Interviewer: The target is the 16S rRNA methyltransferase RsmD from Actinomycetota: MFGALGDLTGTRVADLYAGSGAIGLEAASRGAVHVLLVESDAKAGRVIRDNIALLRAGDVARLAPSKVESVLLGGPVGGEPYDIVVADPPYPTAETEITAMLRGLVEHGWLAPDATVIVERSSRTPEPVWVKGITGERSRQYGETTLWYGRAS

The starting design is an 83-residue minibinder: MARFSERTVRSFFRLAALVAERAYELGIRGPLAVPVPSPDDDDDDVDFEYLSFENLDEEGFERLVARIERYEREFRRRWRRRR

Computed backbone of the complex, before any changes:
Amino acid sequence: MFGALGDLTGTRVADLYAGSGAIGLEAASRGAVHVLLVESDAKAGRVIRDNIALLRAGDVARLAPSKVESVLLGGPVGGEPYDIVVADPPYPTAETEITAMLRGLVEHGWLAPDATVIVERSSRTPEPVWVKGITGERSRQYGETTLWYGRAS
Amino acid sequence: MARFSERTVRSFFRLAALVAERAYELGIRGPLAVPVPSPDDDDDDVDFEYLSFENLDEEGFERLVARIERYEREFRRRWRRRR
Repeated sequence: MFGALGDLTGTRVADLYAGSGAIGLEAASRGAVHVLLVESDAKAGRVIRDNIALLRAGDVARLAPSKVESVLLGGPVGGEPYDIVVADPPYPTAETEITAMLRGLVEHGWLAPDATVIVERSSRTPEPVWVKGITGERSRQYGETTLWYGRAS
Repeated sequence: MARFSERTVRSFFRLAALVAERAYELGIRGPLAVPVPSPDDDDDDVDFEYLSFENLDEEGFERLVARIERYEREFRRRWRRRR
């Protein structure tokens, strides 16, 4: 996920469909100073918390055990926007829900200037419909998976 | 209906290996319990087992990774039988 972005020292990262939390915890290992892991499933959430503790990453990584739309509505943690936002929703997630998530990021102040937004989708789905405030930049396909890169204006 | 997709289950196994590797790099030697997915016998869901290790030298780390890989193979075998 983060190979092309390099060292994440000093960045604030949000992992909006954390699942296992692997993406967010990788960001922490690459030097992110704050990582928000959003996951509403109780079993997955317990595993994320246990892995945060095991990695001694509690000063950097934080679980939000809530749905993405609820988290976005509440605004960024501590009122500080994010430099990188990753969304890896379940593949059946509707395209309109993806666009609503992107709109929520802009409307509730989640994106720092020039923030990178990465949306992972099945390669069988179309490019996300970007919103005012985020410009689609590029994509990278890895077999059945496509990463879509957007940039906050 | 399964709670987690196969992609998500694979991600949990990948994370288990990364957590073990990171703990080894940090020099964590005390008890380590790494969560890995396990099929729930009572429904079509995923549960988690914790793989415990007390001494994580280089050989112990290699054995832990191999054990995680065996758990993933066994998980896929049991999961396939249910489908």

How does it sit?

Designer: The structures and binding changes here are all computed predictions, not measurements. The binder's first helix lays Phe12, Leu15 and Val19 against a largely nonpolar target surface that includes Ala22, Leu25, Val47, Leu54 and Leu55. Its Arg7 forms salt bridges with target Asp88 and Glu120, while two binder strands cover the target helix bearing Lys43, Val47 and Asp50.

Interviewer: What happens with L15V+V19S?

Designer: In the binder's first helix, Leu15 touches target Ser20, Ala22 and Leu25, and Val19 touches target Asn51, Leu54 and Leu55. The variant ranks far lower, with no reliable placement. Shortening one side chain and making the other polar probably weakens the hydrophobic packing.

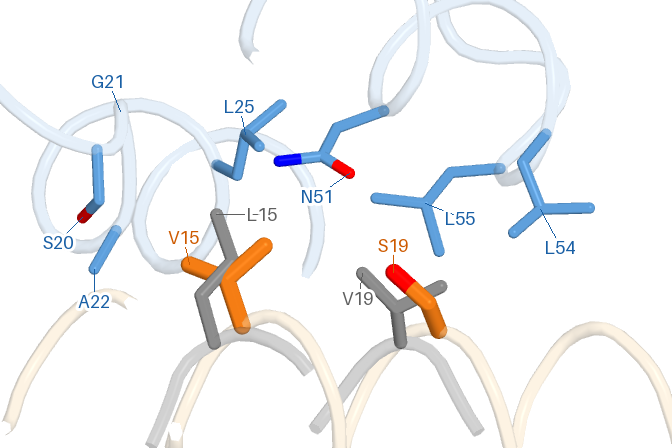
L15V+V19S near target Ala22, Leu25, Leu54 and Leu55, with old side chains gray, new ones orange and target residues blue. Only one of the repeated predictions is pictured each time, with dashes for its possible hydrogen bonds; only those that persist from model to model count as bonds in the text.

Interviewer: And R3K+I28Q+P35M?

Designer: The binder's loop residues Arg3 and Ile28 meet target Asp41 and Arg56 respectively, the former through a salt bridge. Its Pro35, in the first strand, rests on target Val47 and Asn51. The modelled interaction gets much weaker, and the pose becomes uncertain. Methionine may fit poorly where compact proline sat, but any of the replacements could contribute.

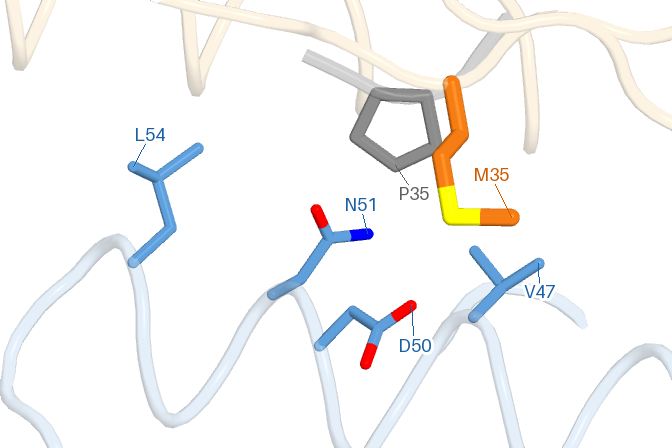
P35M beside target Val47, Asp50, Asn51 and Leu54.

Interviewer: What about V46T+Y50F?

Designer: Both lie in the binder's second strand. Val46 hydrogen-bonds through its backbone to target Lys43, and Tyr50 hydrogen-bonds to target Asp50. This variant comes out far behind in the prediction, without a dependable pose. Phenylalanine lacks tyrosine's hydroxyl, a plausible cost, though threonine's effect cannot be separated.

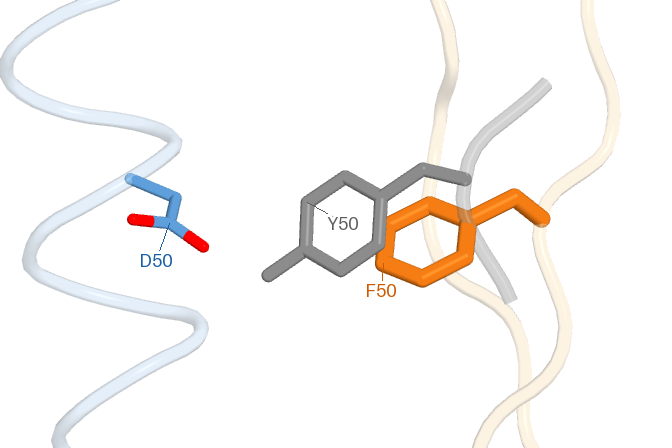
Y50F beside target Asp50.

Interviewer: How does F12R+P35D+F48W fare?

Designer: Binder Phe12, Pro35 and Phe48 all touch target Val47, with Phe12 also reaching target Ser20 and Ala44. The combination is predicted to impair binding severely, and no convincing complex emerges. Charged groups are expensive to bury against a valine, and tryptophan may add crowding.

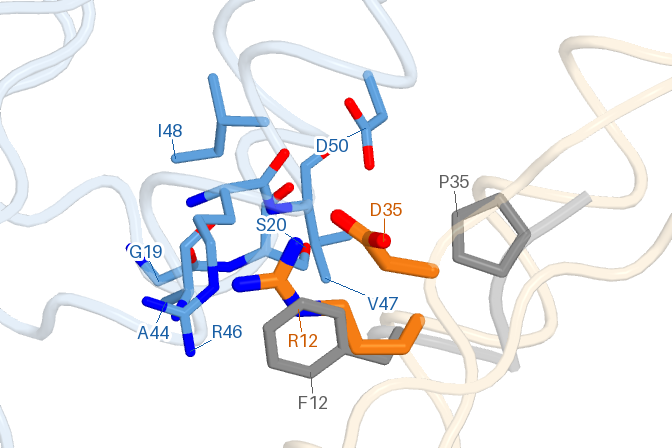
F12R+P35D laid onto the earlier design's pose, near target Ser20, Ala44 and Val47.

Interviewer: And L15E+V19W?

Designer: Binder Leu15 and Val19 cover the patch running from target Ala22 and Leu25 to Leu54 and Leu55. The variant underperforms badly in silico and cannot be placed reliably. Glutamate probably dislikes these nonpolar surroundings, and tryptophan may be too large.

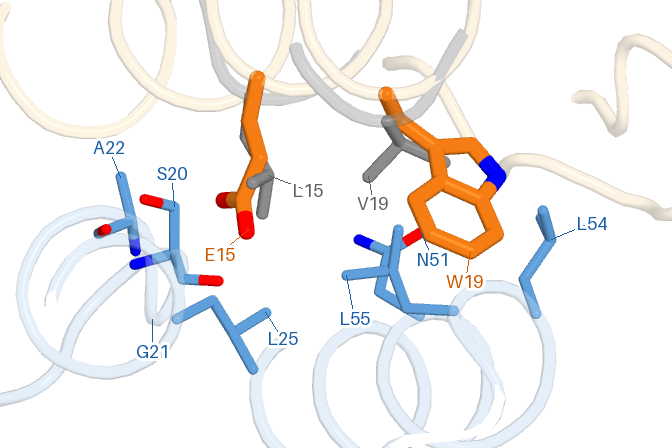
L15E+V19W laid onto the earlier design's pose, near target Ala22, Leu25, Leu54 and Leu55.

Interviewer: What does L15M+R67E do?

Designer: Binder Leu15 lies against target Ser20, Ala22 and Leu25, while Arg67, in the binder's second helix, has no lasting target contact. The modelled interaction gets stronger, making this the best design so far. Met15 keeps leucine's partners, and binder Phe12 gains target Gly19. Flexible, nonpolar methionine may settle in better, although Glu67, still out of contact, could help indirectly.

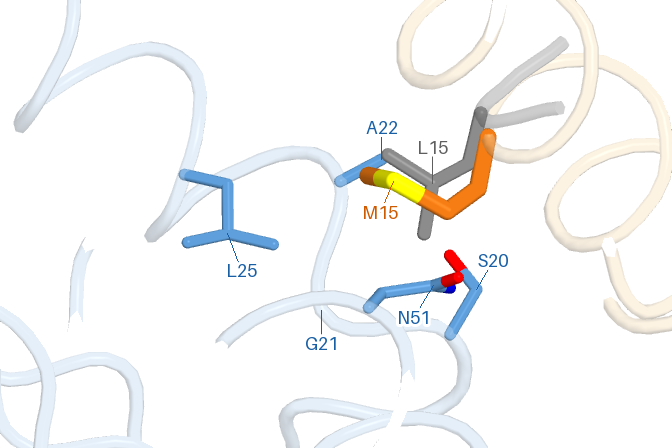
L15M among target Ser20, Ala22 and Leu25.

Interviewer: Building on that, L26R+P35M+S38V?

Designer: Leu26, in the binder's first helix, grazes target Leu55. In its first strand, Pro35 touches target Val47 and Asn51, and Ser38 has no regular partner. The variant ranks much lower, with its position unresolved. P35M again accompanies a large drop, which makes it a suspect without isolating it.

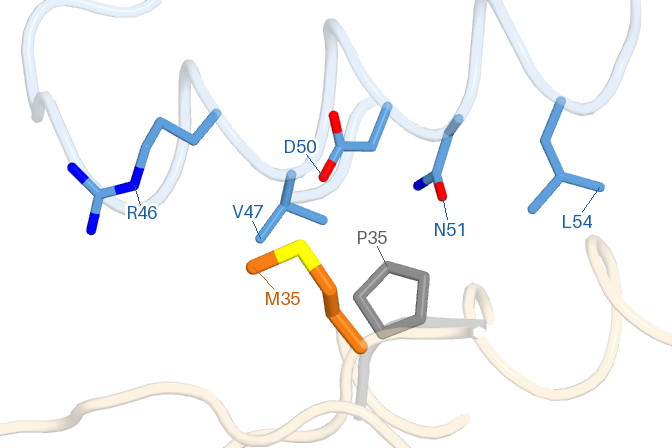
P35M near target Arg46, Val47, Asp50 and Asn51.

Interviewer: What about F12Q+M15Q+D47W?

Designer: Binder Phe12 and Met15 cover the region around target Ser20, and binder Asp47, in the second strand, brushes target Lys43. Predicted binding is far weaker, and no trustworthy pose remains. Glutamines offer polar amides where nonpolar groups were packed, which likely matters, though the bulky tryptophan may too.

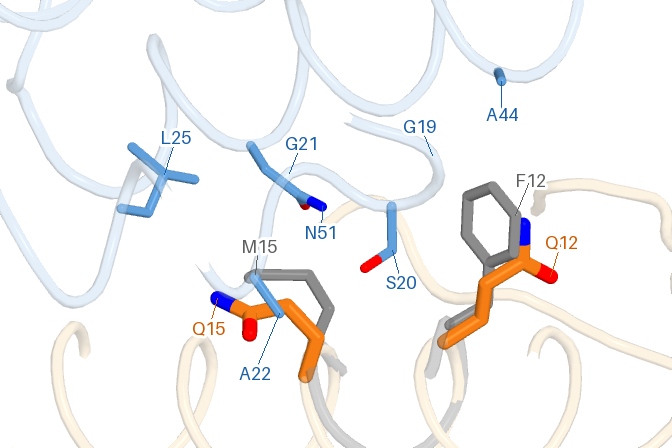
F12Q+M15Q laid onto the earlier design's pose, near target Ser20, Ala22, Leu25 and Ala44.

Interviewer: And D45L+D47Q?

Designer: Binder Asp45, in a loop, forms a salt bridge with target Lys43, which binder Asp47 touches only lightly. This comes out behind in the prediction. Leu45 loses the contact, while Gln47 hydrogen-bonds to the lysine. A neutral hydrogen bond apparently does not make up for the lost negative charge.

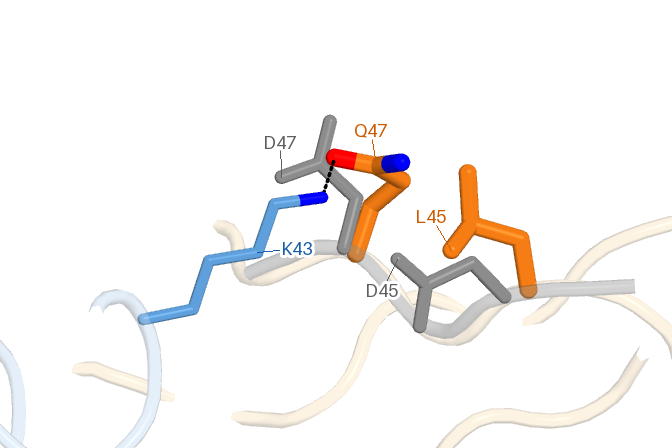
D45L+D47Q around target Lys43.

Interviewer: How about A33H+F48R?

Designer: On the binder's strands, Ala33 skims target Leu54, and Phe48 rests against target Lys43 and Val47. The modelled interaction weakens sharply, leaving the placement in doubt. Arginine would bring positive charge beside the lysine and remove aromatic cover from the valine; histidine may also fit poorly.

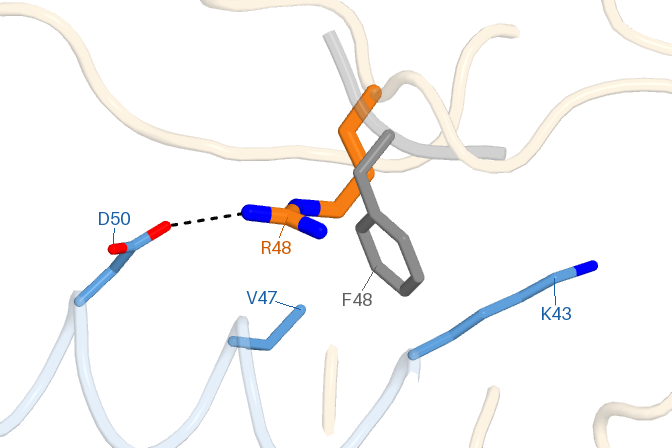
F48R near target Lys43, Val47 and Asp50.

Interviewer: What comes of S11N+M15S+D45Y?

Designer: Binder Ser11, in the first helix, hydrogen-bonds to target Ser20. Binder Met15 reaches target Ala22 and Leu25, and binder Asp45 pairs with target Lys43. The variant ranks far lower and finds no credible pose. It probably disturbs a short hydrogen bond, hydrophobic filling and a salt bridge together.

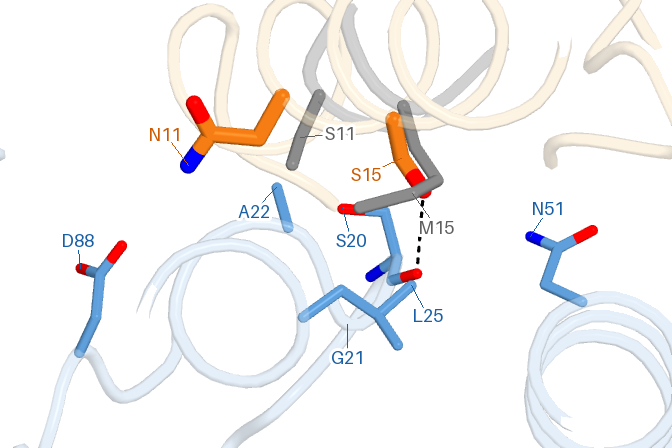
S11N+M15S near target Ser20, Ala22 and Leu25.

Interviewer: And R7Y+L32F+A33L?

Designer: Binder Arg7 bridges to target Asp88 and Glu120, hydrogen-bonds to the backbone of target Pro89 and leans on target Tyr91. Binder Leu32 and Ala33 just reach target Leu54. The variant underperforms by a wide margin in silico. Tyr7 merely grazes target Glu120, and binder Phe4 loses target Ala44. Phe32 sits more fully against target Leu54 while Leu33 stays marginal, so losing arginine's charged network is the likeliest cause.

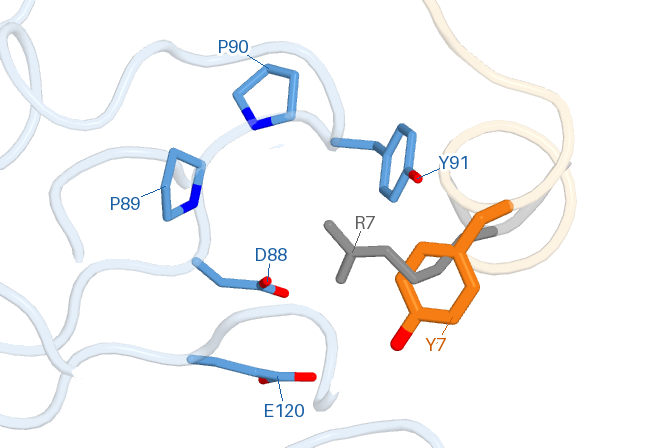
R7Y near target Asp88, Pro89, Tyr91 and Glu120.

Interviewer: What about L26R+S52R+E62R?

Designer: Binder Leu26 brushes target Leu55. Ser52, in the binder's second strand, and Glu62, in its second helix, have no persistent target partners. This is predicted to improve binding and becomes the best design so far. Arg26 hydrogen-bonds to the backbone of target Leu55 and lies along target Arg56. Its long reach may help, though the other new arginines, still out of contact, could contribute.

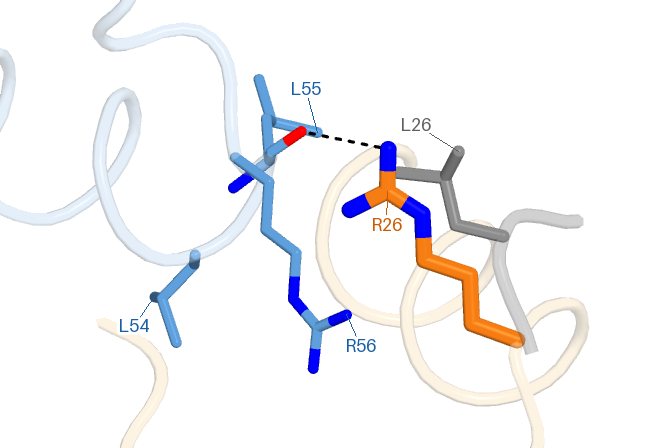
L26R beside target Leu54, Leu55 and Arg56.

Interviewer: From there, I28E+S38V+D43G?

Designer: Binder Ile28 only skims target Arg56, and neither Ser38 nor the binder's loop residue Asp43 holds a contact. The variant ranks higher and takes over as the best design so far. Glu28 forms a salt bridge with target Arg56, and binder Arg26 shifts its backbone partner to target Leu54. The charge pairing is the most visible explanation, since Val38 and Gly43 remain unengaged. With L26R and S38V both now accommodated, suspicion of P35M grows.

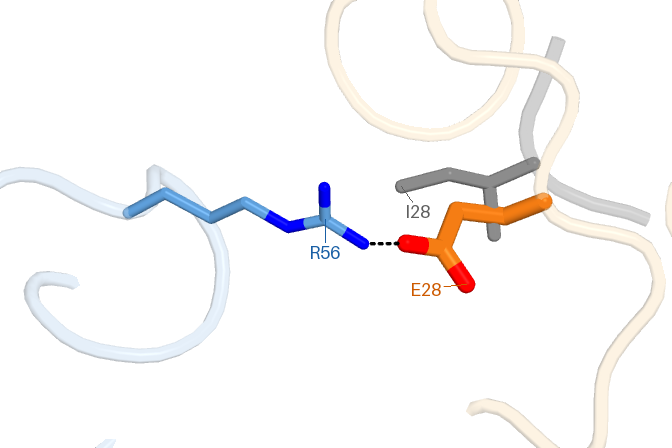
I28E beside target Arg56.

Interviewer: How does D47Y+F48I do?

Designer: Binder Asp47 now has a salt bridge with target Lys43, and binder Phe48 touches target Lys43 and Val47. The modelled interaction gets weaker. Tyr47 hardly reaches the lysine, and Ile48 keeps only the valine. Binder Asp45 picks up the salt bridge and binder Pro35 gains target Asp50, but that seems not to offset the reduced packing around the lysine.

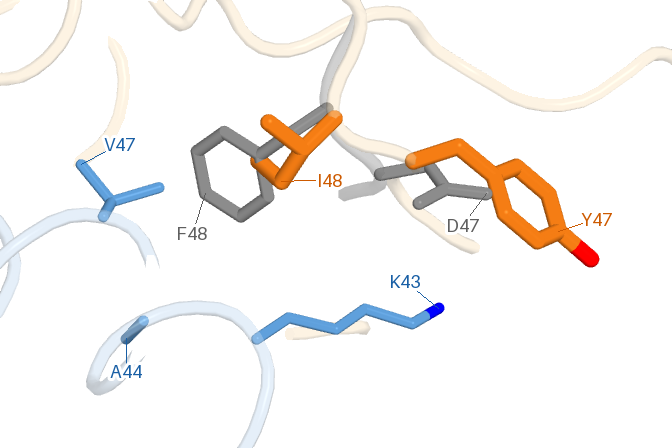
D47Y+F48I near target Lys43, Ala44 and Val47.

Interviewer: And A2W+V19H?

Designer: Ala2, in the binder's opening loop, has no stable contact, while its Val19 nestles against target Asn51, Leu54 and Leu55. The variant falls far behind in the prediction. Trp2 grazes target Pro92, and His19 keeps valine's neighbours and adds a hydrogen bond to target Asn51. Despite some gains elsewhere, binder Phe12, Arg22 and Arg26 lose their links to target Ala44, Leu55 and Leu54 respectively. The larger ring may shift the helix.

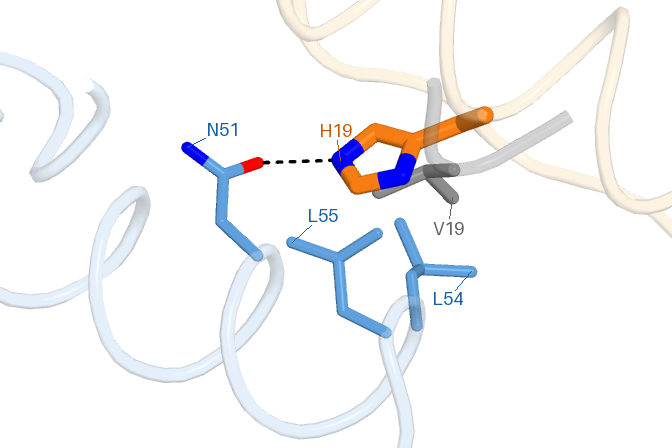
V19H among target Asn51, Leu54 and Leu55.

Interviewer: What about V19W+R26L+V46Y?

Designer: Binder Val19 sits against target Leu54 and Leu55, binder Arg26 hydrogen-bonds to target Leu54's backbone, and binder Val46 brushes target Lys43. The variant ranks far lower, with no settled pose. Leucine cannot make that side-chain hydrogen bond, and tryptophan again may crowd a site suited to valine.

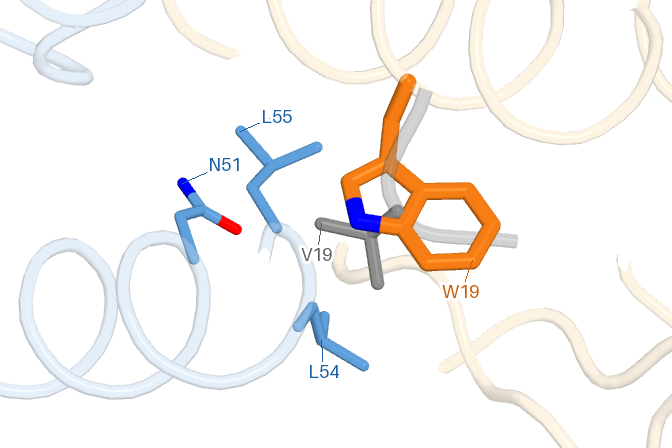
V19W near target Asn51, Leu54 and Leu55.

Interviewer: Which design is best overall?

Designer: The one carrying L15M+L26R+I28E+S38V+D43G+S52R+E62R+R67E, which ranks far higher than the start and has a confidently predicted interface: MARFSERTVRSFFRMAALVAERAYERGERGPLAVPVPVPDDDGDDVDFEYLRFENLDEEGFRRLVAEIERYEREFRRRWRRRR

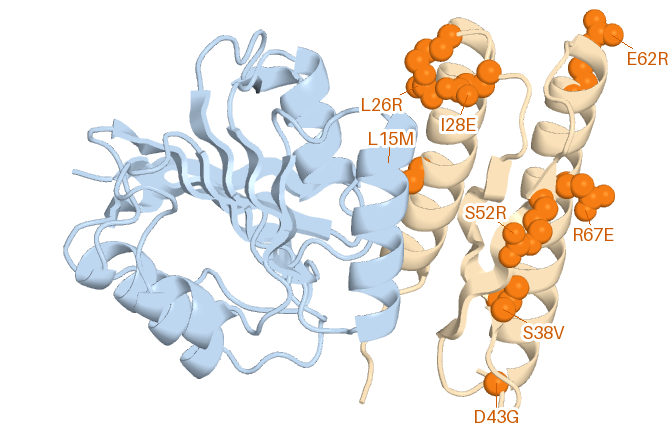
The whole final complex, with the target pale blue, the binder pale orange and side chains that differ from the start as orange spheres.

Interviewer: So what does this target want from a binder?

Designer: The replacements all come in groups, so individual preferences are inferences. The predictions favor a nonpolar centre on the binder: Phe12 and Phe48 around target Val47, compact Pro35 beside them, long, flexible Met15 against target Ala22 and Leu25, and small Val19 against target Leu54 and Leu55.

Around that centre they favor matched polar partners. Binder Arg7 faces target Asp88 and Glu120, binder Ser11 and Tyr50 hydrogen-bond to target Ser20 and Asp50, and acidic residues at binder positions 45 and 47 attend target Lys43. At the edge, binder Arg26 reaches the target backbone and Glu28 pairs with target Arg56.

They disfavor charged or polar side chains in the centre, shorter ones at position 15, bulk at 19 or 35, and giving up the charge at 7 or the acids near target Lys43.